# Designing an antibody Fv against a Bacillota helix-turn-helix protein

The target is a DNA-binding helix-turn-helix protein from Bacillota.

Target sequence: MKISLKAARVNANLTQEEVAKLLRKNKQTIVNWENGKTVIDVGNFTALCQLYKIDKDCIFLPAS

Starting Fv, with VH and VL each numbered sequentially: VH: EVQLQQSGAELVKPGASVKLSCKASGYTFTDYLMHWVKQRPGQGLEWIGLIITVFGNAYYNEKFKTRATLTVDKSSSTAYMQLSSLTSEDSAVYYCARLGSSTRSGYFQVWGTGTTVTVSS VL: QIVLTQSPALMAASPGEKVTITCSVSSSISSSDLHWYQQKSETSPKPWIYGTSNLASGVPIRFSGSGSGTSYSLTISSLEAEDAATYYCQQYHSLPTTFGGGTKLEIK

Predicted structure:
């Protein structure tokens, strides 16, 4: 069963600002990934999955 | 076999710095975060921080933020922790630790061998 | 940050006795985020129980875990000599991940 990137973050009890700080990105970058406005690269996706304590196979990423 | 082999015991003087190593084997180093944990006798376990091994970005427990520095060398699959301005309160065993292959549970399935640091005059 | 308080800090029990160790959490967490480790003298901690009630590989079935919200426990149904160790609870509900102060279990 897959969940959204936003749902995974919320389940991990992390705000977008906290995730941005951890990845040394700005908050808007996290917002854009979650809304599907920009494509997340494999390195950042791997890091998010580890931070959120979830397997890559359990996250649904929206197309385009 | 997944292993985290840590560097040997350190005897250091107050005010000095120490750099501890944690060599990973048996898995793809950059696929997992590396965590560091301190254990003082009678004080239990304290989480120091984590490092995103693919990027080298670290996140620290506020208690350790000003004195601990986490780094990695991807080419040797080795994580490092440097502690500066050492005091007797830094005398402890330091562990590196990794989550299991399923990250949903969030527990440290793999622990390093531990490095004992002794700070004395 | 989330504080875990273990009770008792030290206990001794005889072989065959039922042992219960508690872990009190300062704010409610998901039971999937509460874990236990066993540590024997001069060795690294070993994962023991994860997600409150799941036994790690190789852990005897006499061990069990339970709890929810702010109250969790580890129970040994019939103590054996090899169970003498220090047990730590951990929350990884939020960063910083934190540990209890430990319960040292000795055999009488």
């Amino acid at each position: 069963m897959k969940i959204s990137l936003k749902a995974a973050r919320v389940n991990a009890n992390l705000t977008q600002e906290e995730v941005a700080k951890l990845l040394r990105k700005n908050k808007q970058t996290i917002v854009n990934w979650e809304n599907g406005k920009t494509v997340i690269d494999v390195g950042n996706f791997t890091a998010l999955c580890q931070l959120y304590k979830i397997d890559k196979d359990c996250i649904f990423l929206p197309a385009s | 076999e997944v292993q985290l082999q840590q560097s040997g015991a350190e005897l250091v003087k107050p005010g000095a710095s120490v750099k501890l190593s944690c060599k990973a084997s048996g898995y793809t180093f950059t696929d997992y975060l590396m965590h560091w944990v301190k254990q003082r006798p009678g004080q239990g376990l304290e989480w120091i921080g984590l490092i995103i091994t693919v990027f080298g970005n670290a996140y620290y427990n506020e208690k350790f933020k000003t004195r601990a520095t986490l780094t990695v060398d991807k080419s040797s699959s080795t994580a490092y922790m440097q502690l500066s301005s050492l005091t007797s309160e830094d005398s402890a065993v330091y562990y590196c630790a990794r989550l299991g292959s399923s990250t949903r549970s969030g527990y440290f399935q793999v622990w390093g061998t531990g490095t004992t640091v002794t700070v004395s005059s | 940050q989330i504080v875990l308080t273990q009770s008792p800090a030290l206990m001794a029990a005889s072989p065959g006795e039922k042992v219960t160790i508690t872990c009190s959490v300062s704010s409610s967490i998901s039971s999937s985020d509460l874990h236990w480790y066993q540590q024997k003298s001069e060795t690294s901690p070993k994962p023991w129980i994860y997600g409150t009630s799941n036994l790690a590989s190789g852990v005897p079935i006499r061990f069990s875990g339970s709890g929810s919200g702010t109250s969790y426990s580890l129970t040994i149904s019939s103590l054996e000599a090899e169970d003498a160790a220090t047990y730590y609870c951990q929350q990884y509900h939020s960063l910083p991940t934190t540990f209890g102060g430990g319960t040292k279990l000795e055999i009488k």

Every structure and binding outcome here is a computational prediction, and none comes from an assay.

## VH G56F

Is predicted binding diminished in the VH G56F variant? Yes, it is diminished. VH G56, in CDR-H2, only grazes target R24, and the phenylalanine variant has no reliable pose to inspect. So faint a contact explains little, though the loop may need glycine's small size or backbone freedom. The starting design remains the reference, the best design so far and the base for the next variant.

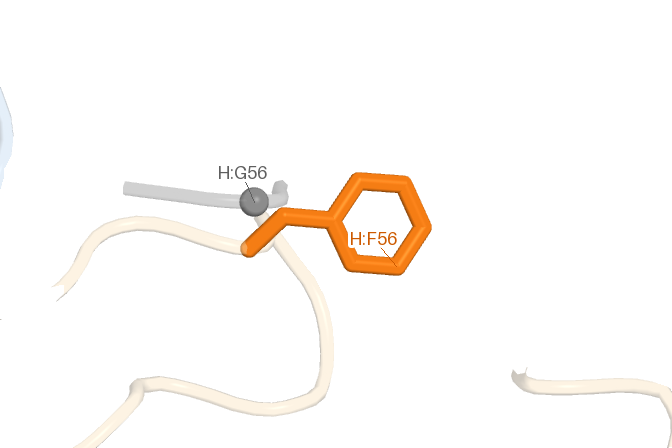
VH G56F, with the old side chain gray and the new one orange; target residues, blue in the close-ups, are too distant to appear here. Throughout, dashed lines are the polar contacts of just the one model drawn; the text follows the consensus of the predictions, so the two can differ.

## VH I52M

After the VH I52M replacement, does predicted binding go down? Yes, it goes down a long way. VH I52 rests against A47 in a target helix, whereas with methionine the complex cannot be placed with confidence. Both side chains are hydrophobic, which suggests that isoleucine's compact, branched shape matters too. We keep isoleucine.

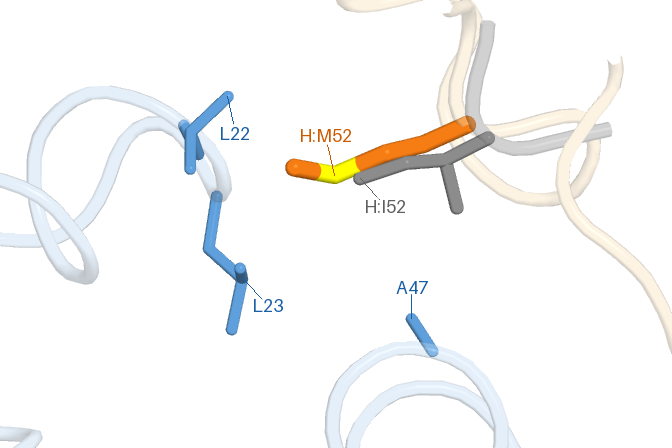
VH I52M beside target L22, L23 and A47.

## VH N57Y

Which word fits the predicted binding of VH N57Y, stronger or weaker? Stronger. The asparagine hydrogen-bonds to the backbone of target L23 and to target R24, against which it also packs. Tyrosine gives up those bonds and lies against both residues, while neighboring VH A58 gains a backbone hydrogen bond to target R24. A broad ring seems to suit this patch better than a small amide. This variant becomes the reference.

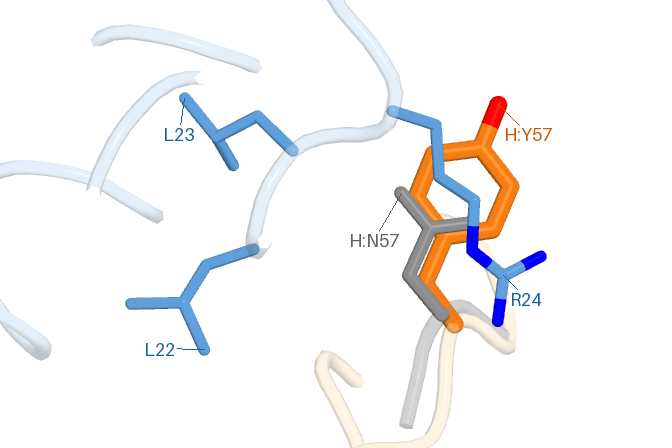
VH N57Y beside target L22, L23 and R24.

## VH L99D

Is there any binding benefit from VH L99D? None; here it is a predicted liability. The leucine, in CDR-H3, lightly brushes target Q50 and K53. With aspartate the pose shifts, and the new negative charge sits near target D41, also negative.

VH I52 regains its packing on target A47, but the backbone hydrogen bonds from VH A58 to target R24 and from VL Y92 to target K53 disappear, as does the salt bridge from VL D33 to that lysine. Repulsion and lost bonds plausibly account for the setback in this pose. The reference stands.

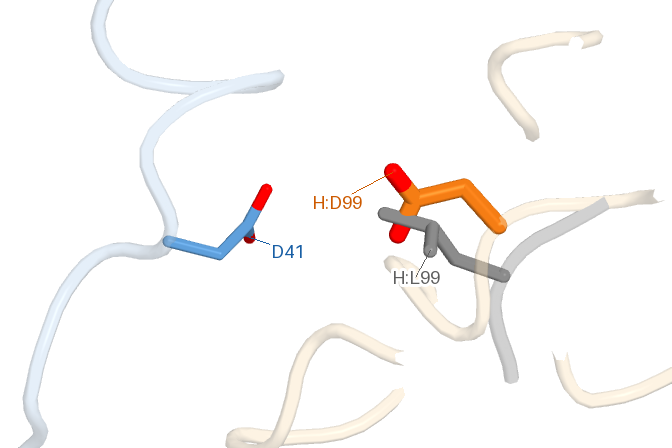
VH L99D near target D41, with the old binder laid onto the new pose.

## VH F55E/Y57N and VL Y92T

Is modelled binding diminished in the variant with VH F55E/Y57N and VL Y92T? Yes, greatly. In the reference, VH F55 covers target G43 and N44, VH Y57 meets target L23 and R24, and VL Y92 holds target K53 through packing and a backbone hydrogen bond. The variant yields no dependable pose. Stripping away these rings probably costs packing, but we cannot divide the blame. Nothing is carried forward.

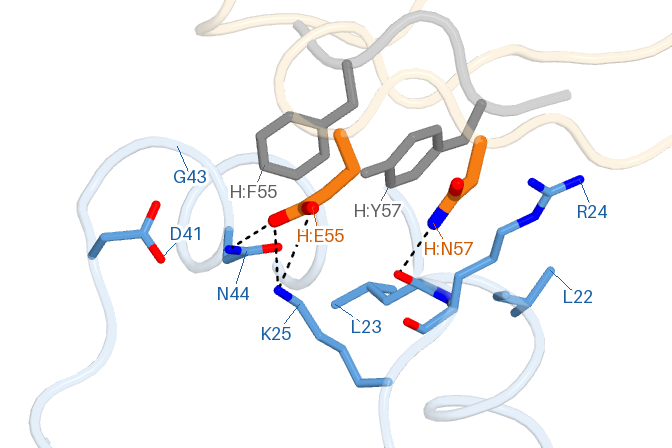
VH F55E/Y57N with nearby target residues, including L23, R24, G43 and N44.

## VH Y57N/S102I and VL Y92T

With VH Y57N/S102I and VL Y92T, does predicted binding fall? Yes, it falls steeply. The same tyrosines are removed, while VH S102, which only skims target D55, becomes isoleucine. Again no trustworthy pose emerges, so retaining VH F55 is not enough. Undoing the favorable tyrosine at VH 57 likely contributes, although the other replacements may as well. The reference is unchanged.

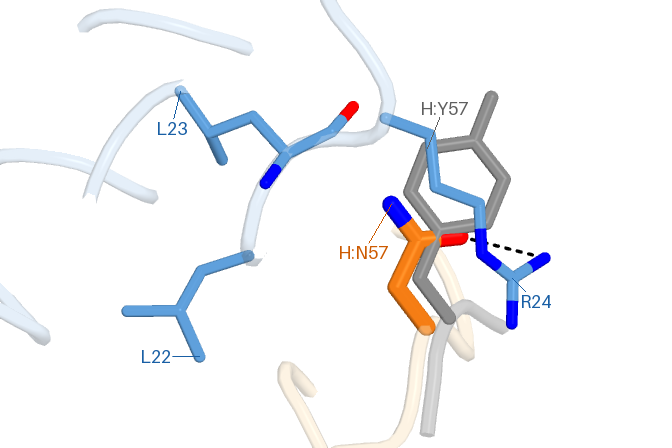
VH Y57N beside target L22, L23 and R24.

## VH Y59F

Would you expect VH Y59F to make binding stronger or weaker? Neither; the prediction is about equal. Tyrosine and phenylalanine both lean on target L22, suggesting that the ring does the work and the hydroxyl adds little. The reference keeps its tyrosine.

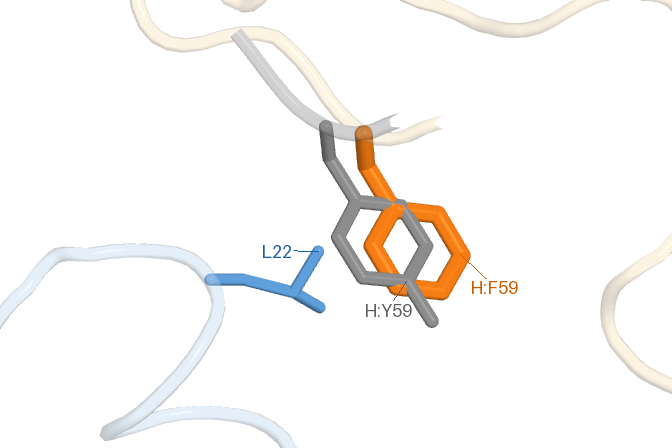
VH Y59F beside target L22.

## VH I52E

Does VH I52E bring any binding benefit? None; it is predicted to be a severe liability. In the current reference, VH I52 makes only glancing contact with target L22, L23 and A47, all nonpolar. The glutamate variant has no convincing pose, but burying a charge among such neighbors would probably be costly. Since methionine also fares badly, this position seems sensitive to shape as well as polarity. Isoleucine stays.

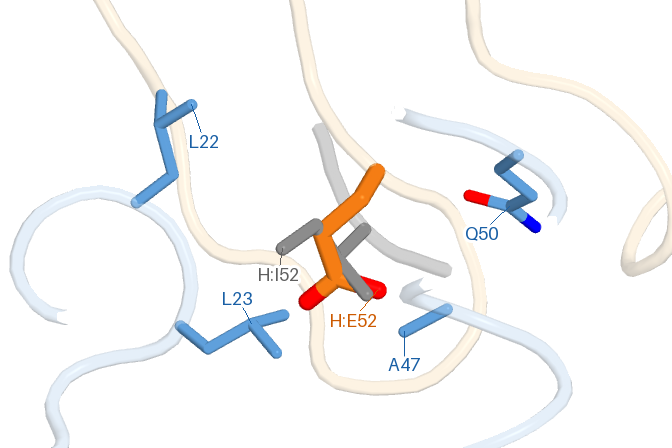
VH I52E among target L22, L23, A47 and Q50.

## VH F55N/Y57N/T103D

Is computed binding diminished in the VH F55N/Y57N/T103D variant? Yes, sharply. Small amides replace the rings that meet target G43, N44, L23 and R24. Meanwhile VH T103, at the edge of target D55, acquires a negative charge. Lost packing and repulsion are both plausible, but without a reliable pose they remain guesses. We set this variant aside.

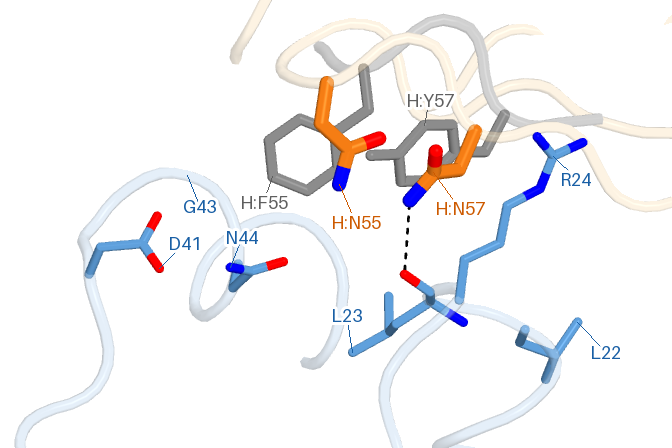
VH F55N/Y57N with nearby target residues, including L23, R24, G43 and N44.

## VH F55L

After VH F55L, does predicted binding go down? No, it goes up instead. Phenylalanine lies against target G43 and N44, whereas leucine settles on target A47, about one helical turn along. Its neighbors engage too: VH I52 now packs against target A47, and VH V54 against target T46 and A47. A smaller side chain that is still hydrophobic may let the whole loop fit the helix more closely. This variant is the new reference.

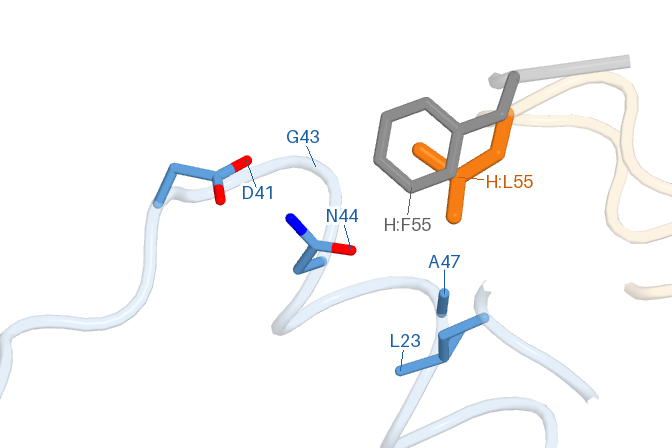
VH F55L with target L23, D41, G43, N44 and A47.

## VH A58G/S102F and VL H93Y

Stronger or weaker: which describes predicted binding with VH A58G/S102F and VL H93Y? Stronger. VH G58 preserves the backbone hydrogen bond to target R24. VH F102 reaches target D55, where serine had no lasting contact. VL Y93 keeps the packing and backbone hydrogen bond with target N13 but loses histidine's additional bond.

Elsewhere, VH Y59 gains packing on target K21, while the backbone hydrogen bonds from VH D31 to target Q50 and from VL Y92 to target K53 are lost. Added packing may outweigh those losses, though no single replacement can claim the credit. All three enter the reference.

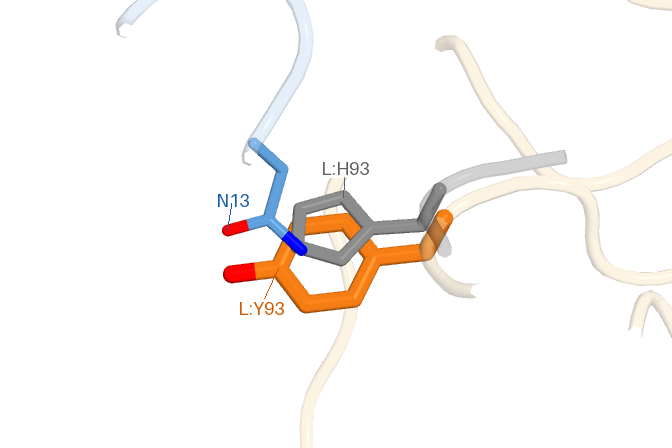
VL H93Y beside target N13.

## VH L55V

Any binding benefit from VH L55V? None; the predicted cost is large. Leucine sits against target A47, while valine, one carbon shorter, merely grazes target G43. Alongside the phenylalanine result, this suggests that the position needs enough reach to meet the helix without the bulk of a ring. Leucine stays.

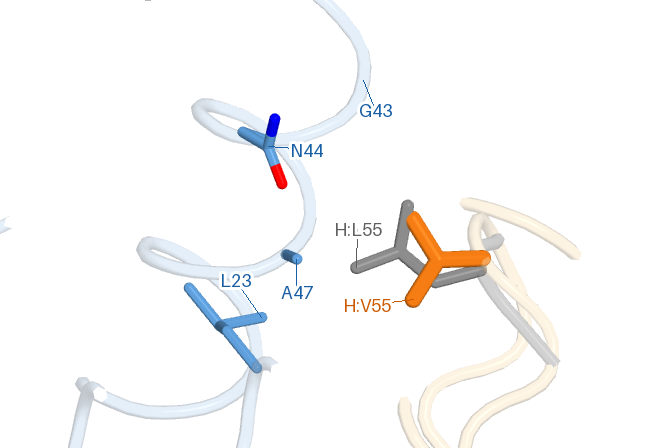
VH L55V with target L23, G43, N44 and A47.

## VH L99D/Y107G and VL Y92E

Is predicted binding diminished with VH L99D/Y107G and VL Y92E? No, it is enhanced. VH L99 by now packs against target K53, and aspartate keeps that packing while adding a salt bridge. VL E92 also forms a salt bridge with this lysine, which the tyrosine hardly reached, and VL D33 loses its own. Neither residue at VH 107 makes steady contact with the target. VH I52 and VL L95 gain packing on target L22, and VH T53 gains a backbone hydrogen bond to target Q50.

Recall that VH L99D alone, in an earlier reference, ends up near target D41 and lowers predicted binding. Its value seems to depend on whether its surroundings let it reach the lysine. The companion replacements or those adopted in between could make that difference. All three are carried forward together.

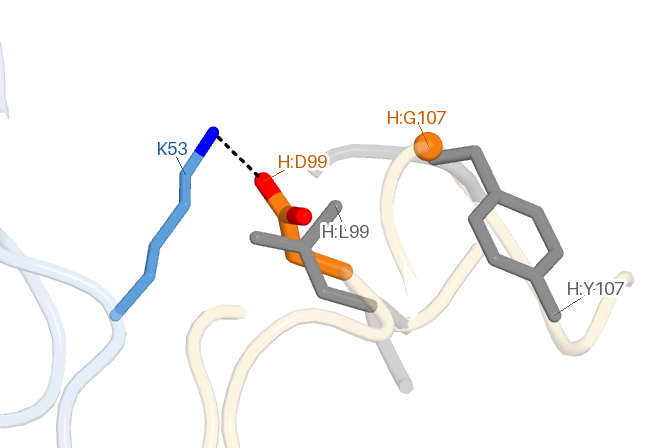
VH L99D/Y107G with target K53.

## VH T103S

Does modelled binding drop after VH T103S? No, it stays about level. Threonine has no persistent target contact in this reference, and serine only brushes target D55. Removing a methyl group at the rim apparently matters little, and the reference retains threonine.

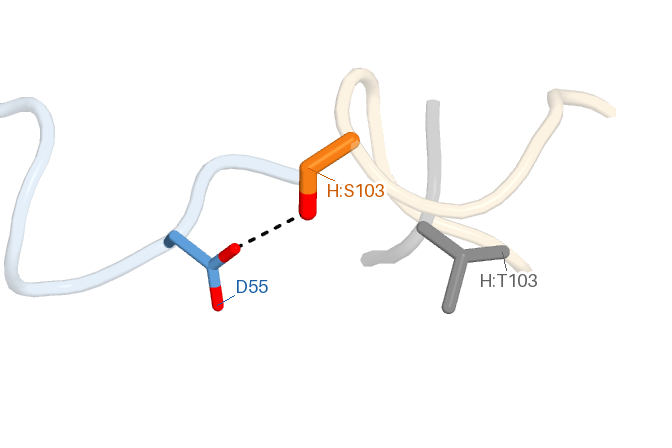
VH T103S near target D55.

## VH V54T and VL Y93D/S94Y

Is predicted binding stronger or weaker with VH V54T and VL Y93D/S94Y? Much weaker. VH V54 contacts target T46 and A47, but threonine, with a hydroxyl in place of a methyl, retains only the first. VL D93 still packs against target N13, exchanging the backbone hydrogen bond for one from its side chain. VL Y94 adds packing and a hydrogen bond to that asparagine, which serine scarcely touched.

Losing the nonpolar contact and the backbone bond may hurt, but the contacts do not fully explain so large a drop. None of these replacements is kept.

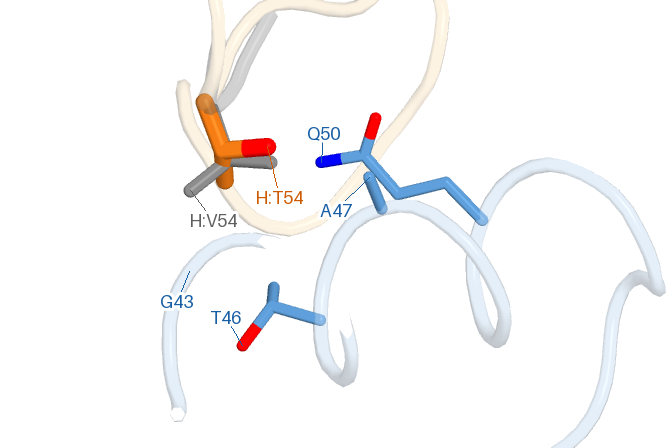
VH V54T with target G43, T46, A47 and Q50.

## The final design

The best design overall carries VH F55L/N57Y/A58G/L99D/S102F/Y107G and VL Y92E/H93Y. It is predicted to bind far better than the starting Fv, and its interface is modelled with confidence.

Final sequence: VH: EVQLQQSGAELVKPGASVKLSCKASGYTFTDYLMHWVKQRPGQGLEWIGLIITVLGYGYYNEKFKTRATLTVDKSSSTAYMQLSSLTSEDSAVYYCARDGSFTRSGGFQVWGTGTTVTVSS VL: QIVLTQSPALMAASPGEKVTITCSVSSSISSSDLHWYQQKSETSPKPWIYGTSNLASGVPIRFSGSGSGTSYSLTISSLEAEDAATYYCQQEYSLPTTFGGGTKLEIK

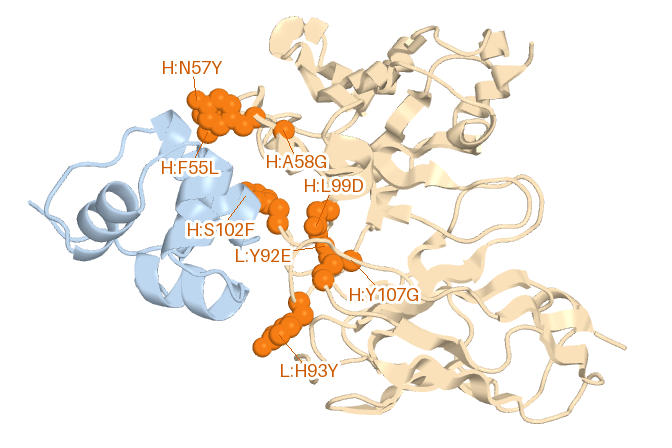
The whole final complex, with the target pale blue, the binder pale orange and the side chains that differ from the start as orange spheres.

## What does this target want from a binder?

The predictions favor a closely fitted, largely hydrophobic CDR-H2. VH I52, V54 and L55 gather around target A47, while aromatic rings at VH 57 and 59 cover target K21 through R24. Tyrosine and phenylalanine serve about equally at VH 59. Nearby, VH L33 packs against target Q50 and L51, and VH T30 and T53 hydrogen-bond to that glutamine.

They also favor acidic side chains at VH 99 and VL 92 around target K53, and rings at VH 102, against target I54 and D55, and at VL 93, against target N13. These preferences are supported only in combination, as are the glycines at VH 58 and 107.

The predictions argue against methionine or glutamate at VH 52, valine at VH 55, phenylalanine at VH 56, and combinations that trade the hydrophobic contacts of CDR-H2 for polar side chains. An acid at VH 99 is favored where it pairs with target K53 and disfavored where it sits beside target D41.